Interviewer: Which surface of the target does this antibody Fv cover?

Designer: A patch of helix and adjoining loop on a DUF413 domain-containing protein from Shewanella, possibly a single domain of it. Nothing here is measured: structures and outcomes alike come from computational prediction.

Interviewer: The target sequence is MSNLKFRLSASHFYDDANFPRGFNRCGEFTRVQAELLTLYGLNMRALAAGMLLAENEEEQHFINVVNGIEAANTLIEFTWLKYMSLVTTPKRFFSLSGERNLSKQPALMPSSEY

The starting design is VH: QVQLQQSGAELVKPGASVKLSCKASGYTFTSSPFYWVKQRPGQGLEWIGEIYPSSGSTNFNEKFKSKATLTVDKSSSTAYMQLSSLTSEDSAVYYCTRTPPGDYWGQGTLVTVSA VL: DIQMTQSPASLSVSVGETVTITCRASENIFKRLAWYQQKQGKSPQLLVYAADKLEDGVPSRFSGSGSGTQYSLKINSLQSEDFGSYYCQHRLVVPWTFGGGTKLEIK

Structure prediction before any mutation:
């Protein structure tokens, strides 16, 4: 079953500035990915920034992936890489603006991918 | 200063094998994986595979899995690639490079397979 | 494997012009994309990593952009030393595949 060695964060991770409806309701993350961000996101950020040392191989591999040394291969790693790609990219596509009505809601695809 | 020094040009016959070397200096050899890149004359770049010097673990582009064998010698800080059952399609320049961080490539080794 | 489709395959331009080279990934690569320059007879040299971060020592006339599956390298006010071949590479999962390349030639 879950054999996750990645440490649970001391509190929940949120990013209201970039995801005002939360991770689960933005259309970019599956329910599992949104949960991973919420429960582990503070530690993901701290490990990525070098402000928290890895305590196990999963956390060390995460650091190596974030630093570009290794290829990604875990859901935590893909989730964080996706999160970072979204927050470091200008979000003002035409798809969320104006009357083209490219839908302001990311309901175009089910986001229940596990 | 980081350097990757590759072995010299090879002229070999079809069906033979060749072993190319890539000697690293100026950093801790086991701190980053190595990977190898193929470039045929006038062609683009192909990622062959990588090796983790600390464990010897490898990952390959499936295209090259039966063609290339990657090894390391930690005591000499040298990575090796052996190419087997050579054909004219294997004539190329082969580069070794270290994964990020940084931009460190060997100078390339020309392999020419000629009857 | 993630395929990288790079365009154009070649481009003939004059010094001082602005050039854009594009690269499309077959799936989201989360900005894990590098751009390389290769001059005749030389090893590739990194220009841009993480889609939009300039490698130290690379002139500011080079810039990278993009996200998801669409990426671009822009060269403003092209200089004579900028002619050569350019390659994109994704760095998400094994294998770290390259685009087909763009040969940039003097008009």
């Amino acid at each position: 079953m879950s054999n996750l060695k990645f440490r649970l964060s001391a509190s929940h991770f949120y990013d209201d500035a970039n995801f005002p409806r939360g991770f689960n309701r933005c259309g970019e993350f599956t329910r599992v990915q949104a949960e991973l961000l919420t429960l582990y996101g503070l530690n993901m950020r701290a490990l990525a920034a070098g402000m928290l040392l890895a305590e196990n191989e999963e956390e060390q591999h995460f650091i190596n992936v974030v630093n570009g040394i290794e290829a990604a291969n875990t859901l935590i790693e893909f989730t964080w890489l996706k999160y970072m790609s979204l927050v470091t990219t200008p979000k003002r596509f035409f798809s969320l603006s104006g009357e083209r009505n490219l839908s302001k809601q990311p309901a175009l695809m089910p986001s229940s991918e596990y | 200063q980081v350097q990757l020094q590759q072995s010299g040009a090879e002229l070999v016959k079809p069906g033979a094998s060749v072993k190319l070397s890539c000697k690293a200096s100026g950093y801790t050899f086991t701190s980053s994986p190595f990977y190898w890149v193929k470039q045929r004359p006038g062609q683009g770049l192909e990622w062959i595979g990588e090796i983790y010097p600390s464990s010897g673990s490898t990952n390959f582009n499936e295209k090259f899995k039966s063609k290339a064998t990657l090894t390391v010698d930690k005591s000499s800080s040298t990575a090796y690639m052996q190419l087997s059952s050579l054909t004219s399609e294997d004539s190329a320049v082969y580069y070794c490079t270290r994964t990020p961080p940084g931009d460190y490539w060997g100078q390339g080794t020309l392999v020419t397979v000629s009857a | 494997d993630i395929q990288m489709t790079q365009s154009p395959a070649s481009l003939s331009v004059s010094v001082g012009e602005t050039v854009t080279i594009t690269c499309r990934a077959s799936e989201n690569i989360f900005k894990r994309l590098a751009w390389y320059q290769q001059k005749q007879g030389k090893s590739p040299q990194l220009l841009v990593y993480a889609a939009d971060k300039l490698e130290d020592g690379v002139p500011s006339r080079f810039s990278g952009s993009g996200s998801g599956t669409q990426y671009s390298l822009k060269i403003n006010s092209l200089q004579s030393e900028d002619f050569g071949s350019y390659y994109c590479q994704h760095r998400l999962v094994v294998p770290w595949t390259f685009g087909g390349g763009t040969k940039l030639e003097i008009k």

How do they meet?

Designer: Numbering runs sequentially along each chain. HC and LC mark the antibody's heavy and light chains, and unmarked residues are the target's. The HC meets the loop at Ile69 and Glu70. The LC covers Ala71 and Ala72 in that loop, the helical residues Val65, Phe78, Leu81, Lys82, Ser85 and Thr88, and Thr89 just beyond.

Interviewer: The first step pairs HC P100Y in CDR-H3 with LC R32Y in CDR-L1. What happens?

Designer: A large predicted loss. HC Pro100 only grazes Gly68 and Ile69, but LC Arg32 hydrogen-bonds to the backbone of Val65 and Glu70 and rests against Leu81. Tyrosine lacks arginine's flexible reach and multiple donors, which may matter, though the variant has no reliable pose to inspect.

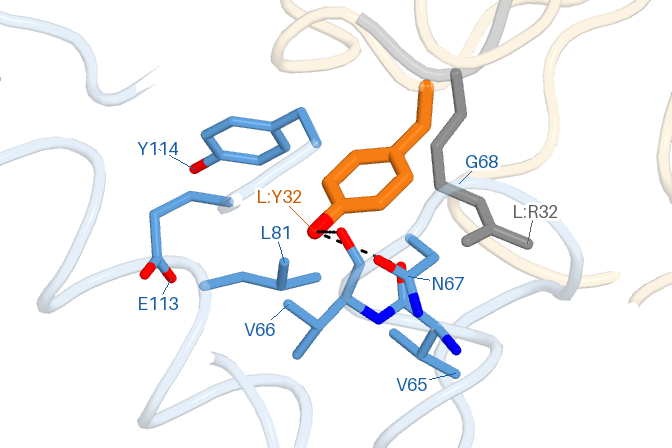
LC R32Y near Val65, Gly68 and Leu81, with the old side chain gray, the new one orange and target residues blue. In every panel, a dashed line is a polar contact in that particular model; some don't hold up in repeat predictions, and the text doesn't count them.

Interviewer: What about HC P100K with LC V94A in CDR-L3?

Designer: The pair is expected to reduce affinity sharply. The original residues make only glancing contacts, HC Pro100 with Gly68 and Ile69 and LC Val94 with Ala71. These don't explain why the variant cannot be placed with confidence.

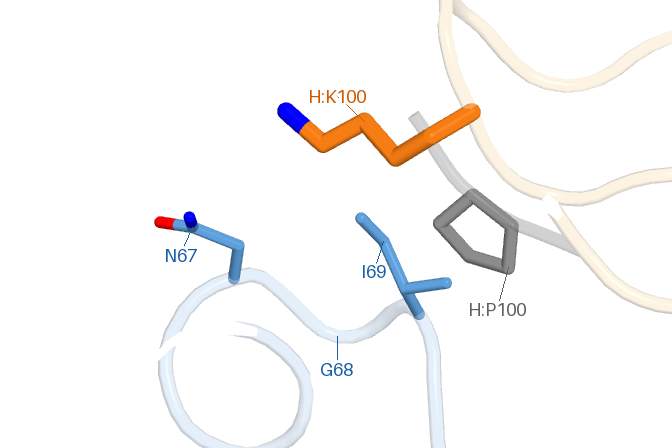
HC P100K laid onto the earlier design's pose, beside Asn67, Gly68 and Ile69.

Interviewer: And HC P100S with LC R32Y?

Designer: It underperforms badly in silico, again without a dependable pose. A small and a large replacement for HC Pro100 have now fared alike alongside LC Tyr32, so suspicion falls on losing the arginine's backbone hydrogen bonds.

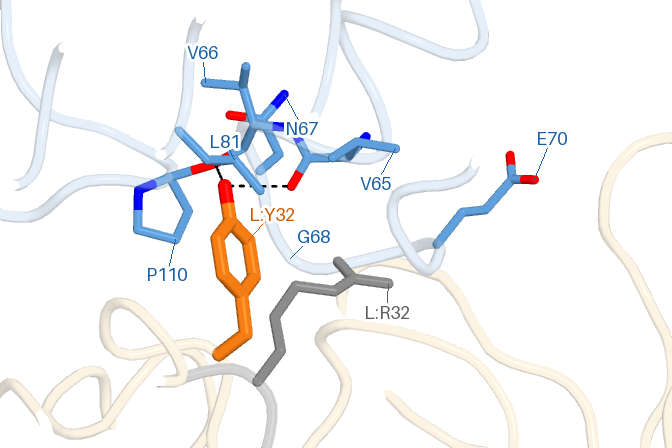
LC R32Y with Val65, Glu70 and Leu81.

Interviewer: What does LC F30W do alone, in CDR-L1?

Designer: The modelled interface deteriorates severely. LC Phe30 lies against Leu81 and Lys82, whose long hydrocarbon stem suits a flat ring. Tryptophan's fused rings may fit poorly there, but its placement is uncertain.

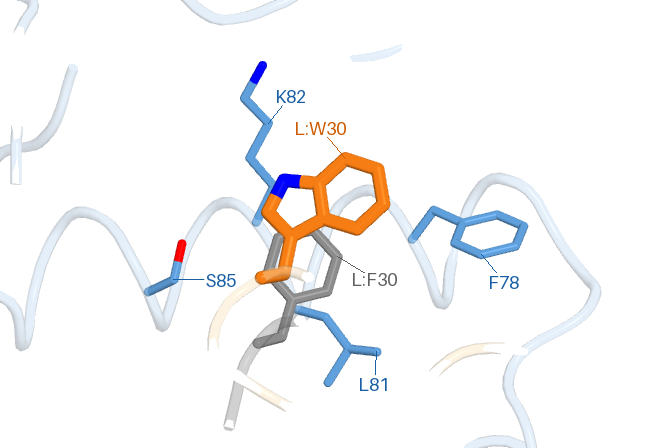
LC F30W beside Phe78, Leu81, Lys82 and Ser85.

Interviewer: And HC S31L, in CDR-H1?

Designer: That brings a large predicted loss, with no trustworthy pose. HC Ser31 has no consistent contact with the target, so the contacts offer no explanation.

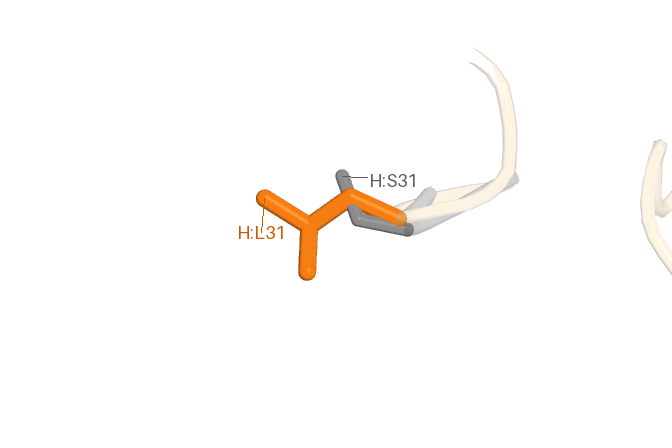
HC S31L laid onto the earlier design's pose, with no target residue close enough to draw.

Interviewer: How does LC F30L fare?

Designer: Far worse in silico, and the binding position becomes unclear. Leucine is still hydrophobic, but branched rather than flat. I infer that Leu81 and Lys82 need a particular shape as well as a greasy partner.

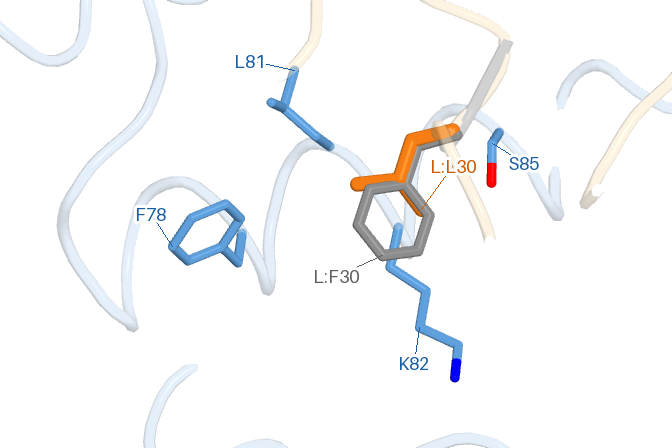
LC F30L laid onto the earlier design's pose, near Leu81 and Lys82.

Interviewer: Suppose LC F30L comes with its neighbor, LC K31N?

Designer: Predicted affinity falls steeply. LC Lys31 lies against Ser85 and hydrogen-bonds to the Thr88 backbone, which a shorter asparagine might not reach. But no firm pose emerges, and LC F30L is damaging alone, so asparagine's share is unknown.

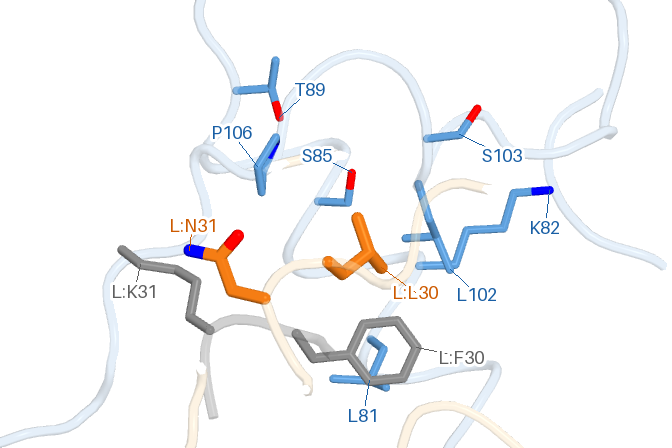
LC F30L and LC K31N with Leu81, Lys82, Ser85 and Thr89.

Interviewer: What about LC F30N?

Designer: It underperforms heavily in silico, without a settled pose. A small polar amide probably cannot replace the ring's broad contact with Leu81 and Lys82.

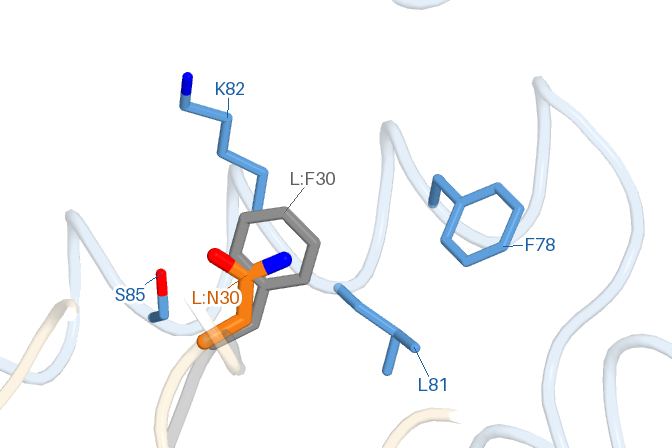
LC F30N laid onto the earlier design's pose, near Leu81 and Lys82.

Interviewer: Next, LC D52P in CDR-L2 with LC L92Y in CDR-L3?

Designer: Together they are expected to reduce affinity greatly. LC Asp52 makes no lasting contact, while LC Leu92 sits against Phe78 and shares a main-chain hydrogen bond with Ala72. Proline could distort its loop, or tyrosine could crowd that bond. With the pose unresolved, either is possible.

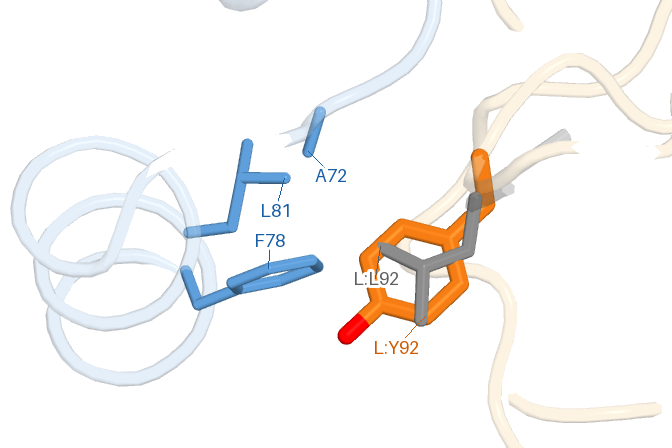
LC L92Y with Ala72, Phe78 and Leu81.

Interviewer: And LC F30E with LC L92V?

Designer: Another large predicted loss, with no convincing pose. Glutamate might in principle pair with Lys82, but it gives up the ring against Leu81, and the shorter valine may not reach Phe78. Their effects can't be separated. The starting design remains the best design so far.

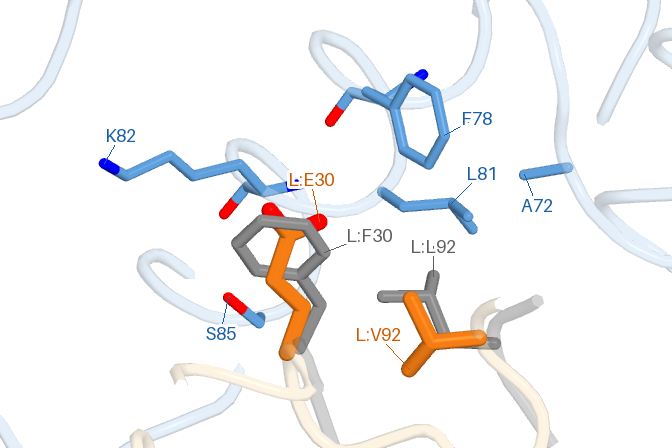
LC F30E and LC L92V laid onto the earlier design's pose, with Ala72, Phe78, Leu81 and Lys82.

Interviewer: What comes of HC P100Y with LC K31L?

Designer: The modelled interface improves, and both are carried forward. HC Tyr100 packs against Ile69, which proline only brushed. LC Leu31 keeps the Ser85 contact but gives up the hydrogen bond to Thr88, and LC Trp96 gains contact with Glu70. Better nonpolar packing may outweigh the lost bond, though neither substitution can claim the gain alone. Since HC Tyr100 is accepted here, LC R32Y looks the likelier problem in the first step.

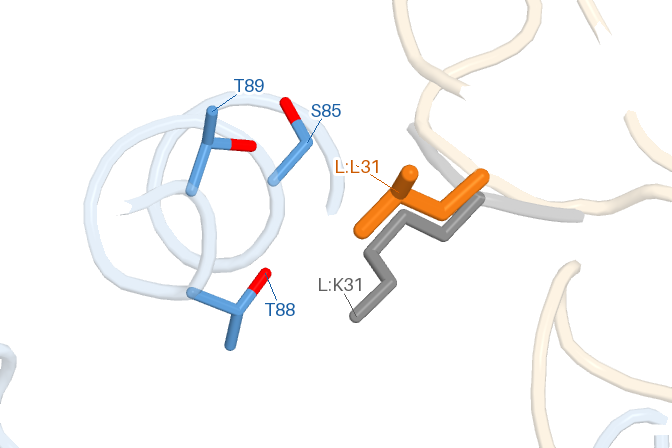
LC K31L beside Ser85, Thr88 and Thr89.

Interviewer: On that background, what does LC V94F do?

Designer: It underperforms the best design so far in silico and is set aside. The ring presses on Ala71, which valine hardly reached, while HC Pro33 gains contact with Ile69 and HC Tyr100 with Asn67. The added contacts don't explain the loss, and more contact need not mean a better fit.

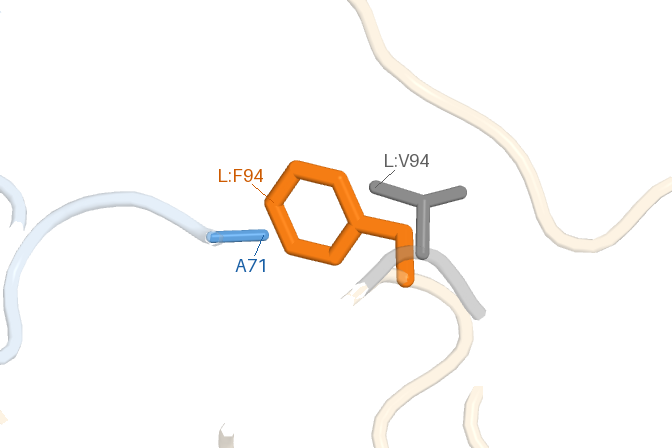
LC V94F next to Ala71.

Interviewer: And LC V94F together with HC Y52K, in CDR-H2?

Designer: That pair is expected to enhance affinity and becomes the best design so far. HC Tyr52 lay against Glu70 and hydrogen-bonded to it, whereas HC Lys52 forms a salt bridge with the carboxylate. LC Phe94 again meets Ala71, HC Pro33 gains contact with Ile69, and LC Arg32 loses its bond to the Glu70 backbone. Because LC V94F alone was a setback, the credit goes to the lysine, probably through charge pairing.

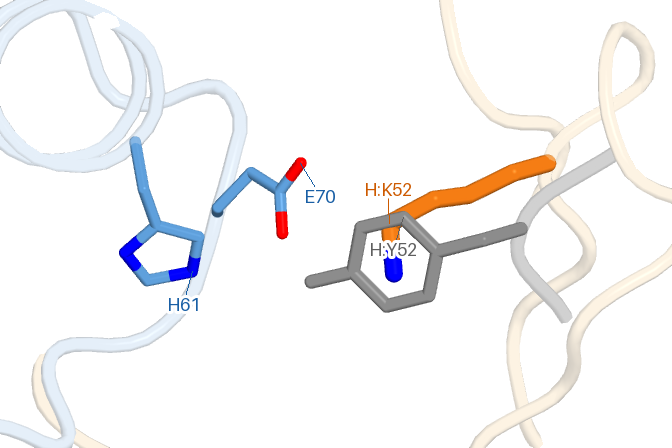
HC Y52K with His61 and Glu70.

Interviewer: What about HC Y100I with LC L92W?

Designer: The modelled interface deteriorates markedly. HC Ile100 scarcely reaches Asn67 and Ile69, which tyrosine covers in the best design so far. LC Trp92 keeps the main-chain bond to Ala72 and spreads over Ala72, Phe78 and Leu81, but LC Phe30 loses Leu81. Tryptophan may be displacing a useful neighbor, though the weaker HC packing could matter as much.

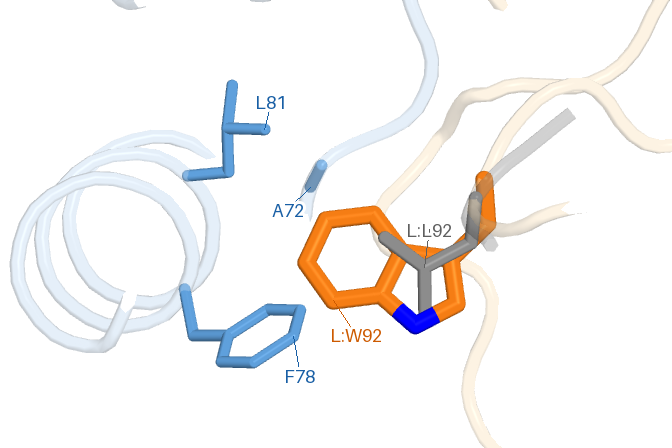
LC L92W with Ala72, Phe78 and Leu81.

Interviewer: And LC R32Y with LC F94Y?

Designer: A large predicted loss, and the pose becomes unreliable. The pair removes the arginine that bonds to the Val65 backbone and touches Leu81, and adds a hydroxyl to the ring at Ala71. Every variant with LC Tyr32 has fared this way, although each carries another substitution.

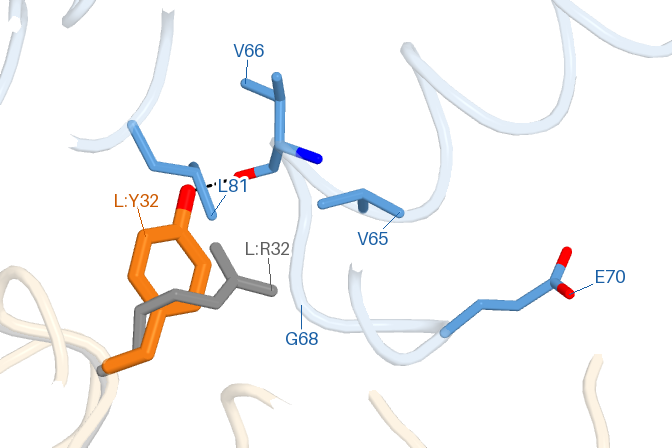
LC R32Y with Val65, Glu70 and Leu81.

Interviewer: What does LC F94S give?

Designer: A predicted gain, so serine is kept. It only skims Ala71, where phenylalanine made firm contact. As valine also beat phenylalanine, I infer that bulk is unhelpful here. The earlier alanine variant can't test that, because it came with HC P100K.

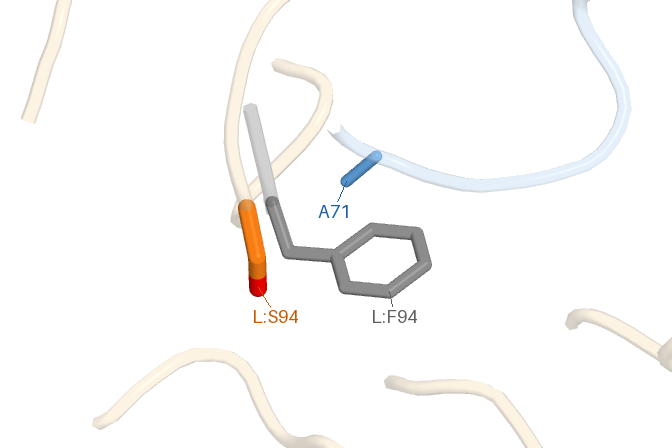
LC F94S next to Ala71.

Interviewer: How about HC Y35V in CDR-H1 with LC R32S?

Designer: They are expected to reduce affinity and are not kept. LC Ser32 has no stable target contact, so the Val65 bond and Leu81 packing disappear, and the pose shifts. That fits an anchoring role for arginine. Neither HC Tyr35 nor HC Val35 steadily touches the target, but an indirect effect is possible.

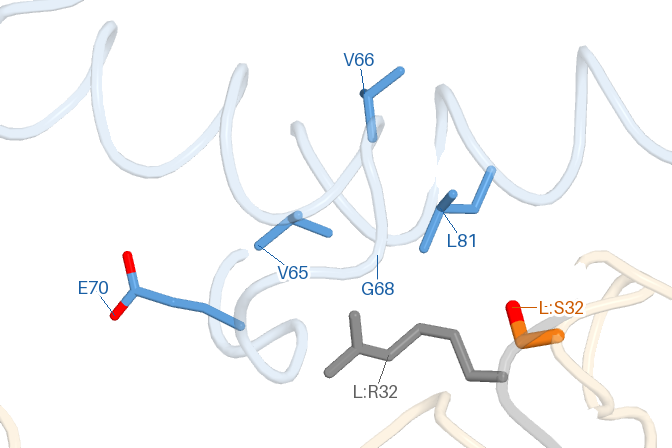
LC R32S with Val65, Glu70 and Leu81.

Interviewer: And LC F30Y?

Designer: Predicted affinity is essentially unchanged, so phenylalanine stays. Tyrosine preserves the packing on Leu81 and Lys82 and adds Ser85, while LC Arg32 gains packing against Val65. The shared six-membered ring is probably what counts, although this background differs from the one used for the other replacements.

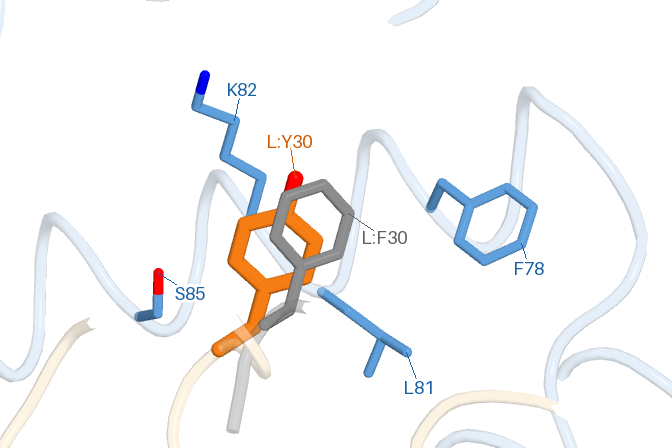
LC F30Y beside Leu81, Lys82 and Ser85.

Interviewer: Which design comes out best overall?

Designer: The one with HC Y52K, HC P100Y, LC K31L and LC V94S. It far outperforms the starting design in silico, and its interface is predicted with confidence.

Its sequence is VH: QVQLQQSGAELVKPGASVKLSCKASGYTFTSSPFYWVKQRPGQGLEWIGEIKPSSGSTNFNEKFKSKATLTVDKSSSTAYMQLSSLTSEDSAVYYCTRTYPGDYWGQGTLVTVSA VL: DIQMTQSPASLSVSVGETVTITCRASENIFLRLAWYQQKQGKSPQLLVYAADKLEDGVPSRFSGSGSGTQYSLKINSLQSEDFGSYYCQHRLVSPWTFGGGTKLEIK

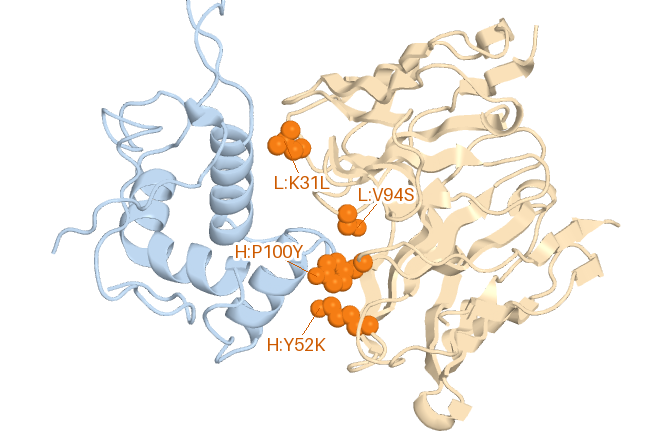
The whole final complex, with the target pale blue, the binder pale orange and side chains that differ from the start as orange spheres.

Interviewer: So what does this target want from a binder?

Designer: At the loop, the predictions favor a positive charge facing Glu70, supplied by HC Lys52, with HC Pro33 and LC Trp96 packing around it. They favor HC Tyr100 against Ile69 and LC Leu31 against Ser85, though these are supported only as a pair. Beside Ala71, they prefer a small residue such as LC Ser94.

On the helical surface, they favor phenylalanine or tyrosine at LC position 30 for Leu81 and Lys82, and the long hydrogen-bond donor LC Arg32 for the Val65 backbone. LC Leu92 and LC Val93 provide aliphatic cover for Phe78, with LC Leu92 also bonding to the Ala72 main chain.

They argue against tryptophan, leucine or small polar residues at LC position 30, and against a bulky ring at LC position 94. Replacing LC Arg32 or LC Leu92 also looks unwise, though that evidence comes from paired substitutions. Even positions outside the contact surface need care, as the predicted loss from HC S31L shows.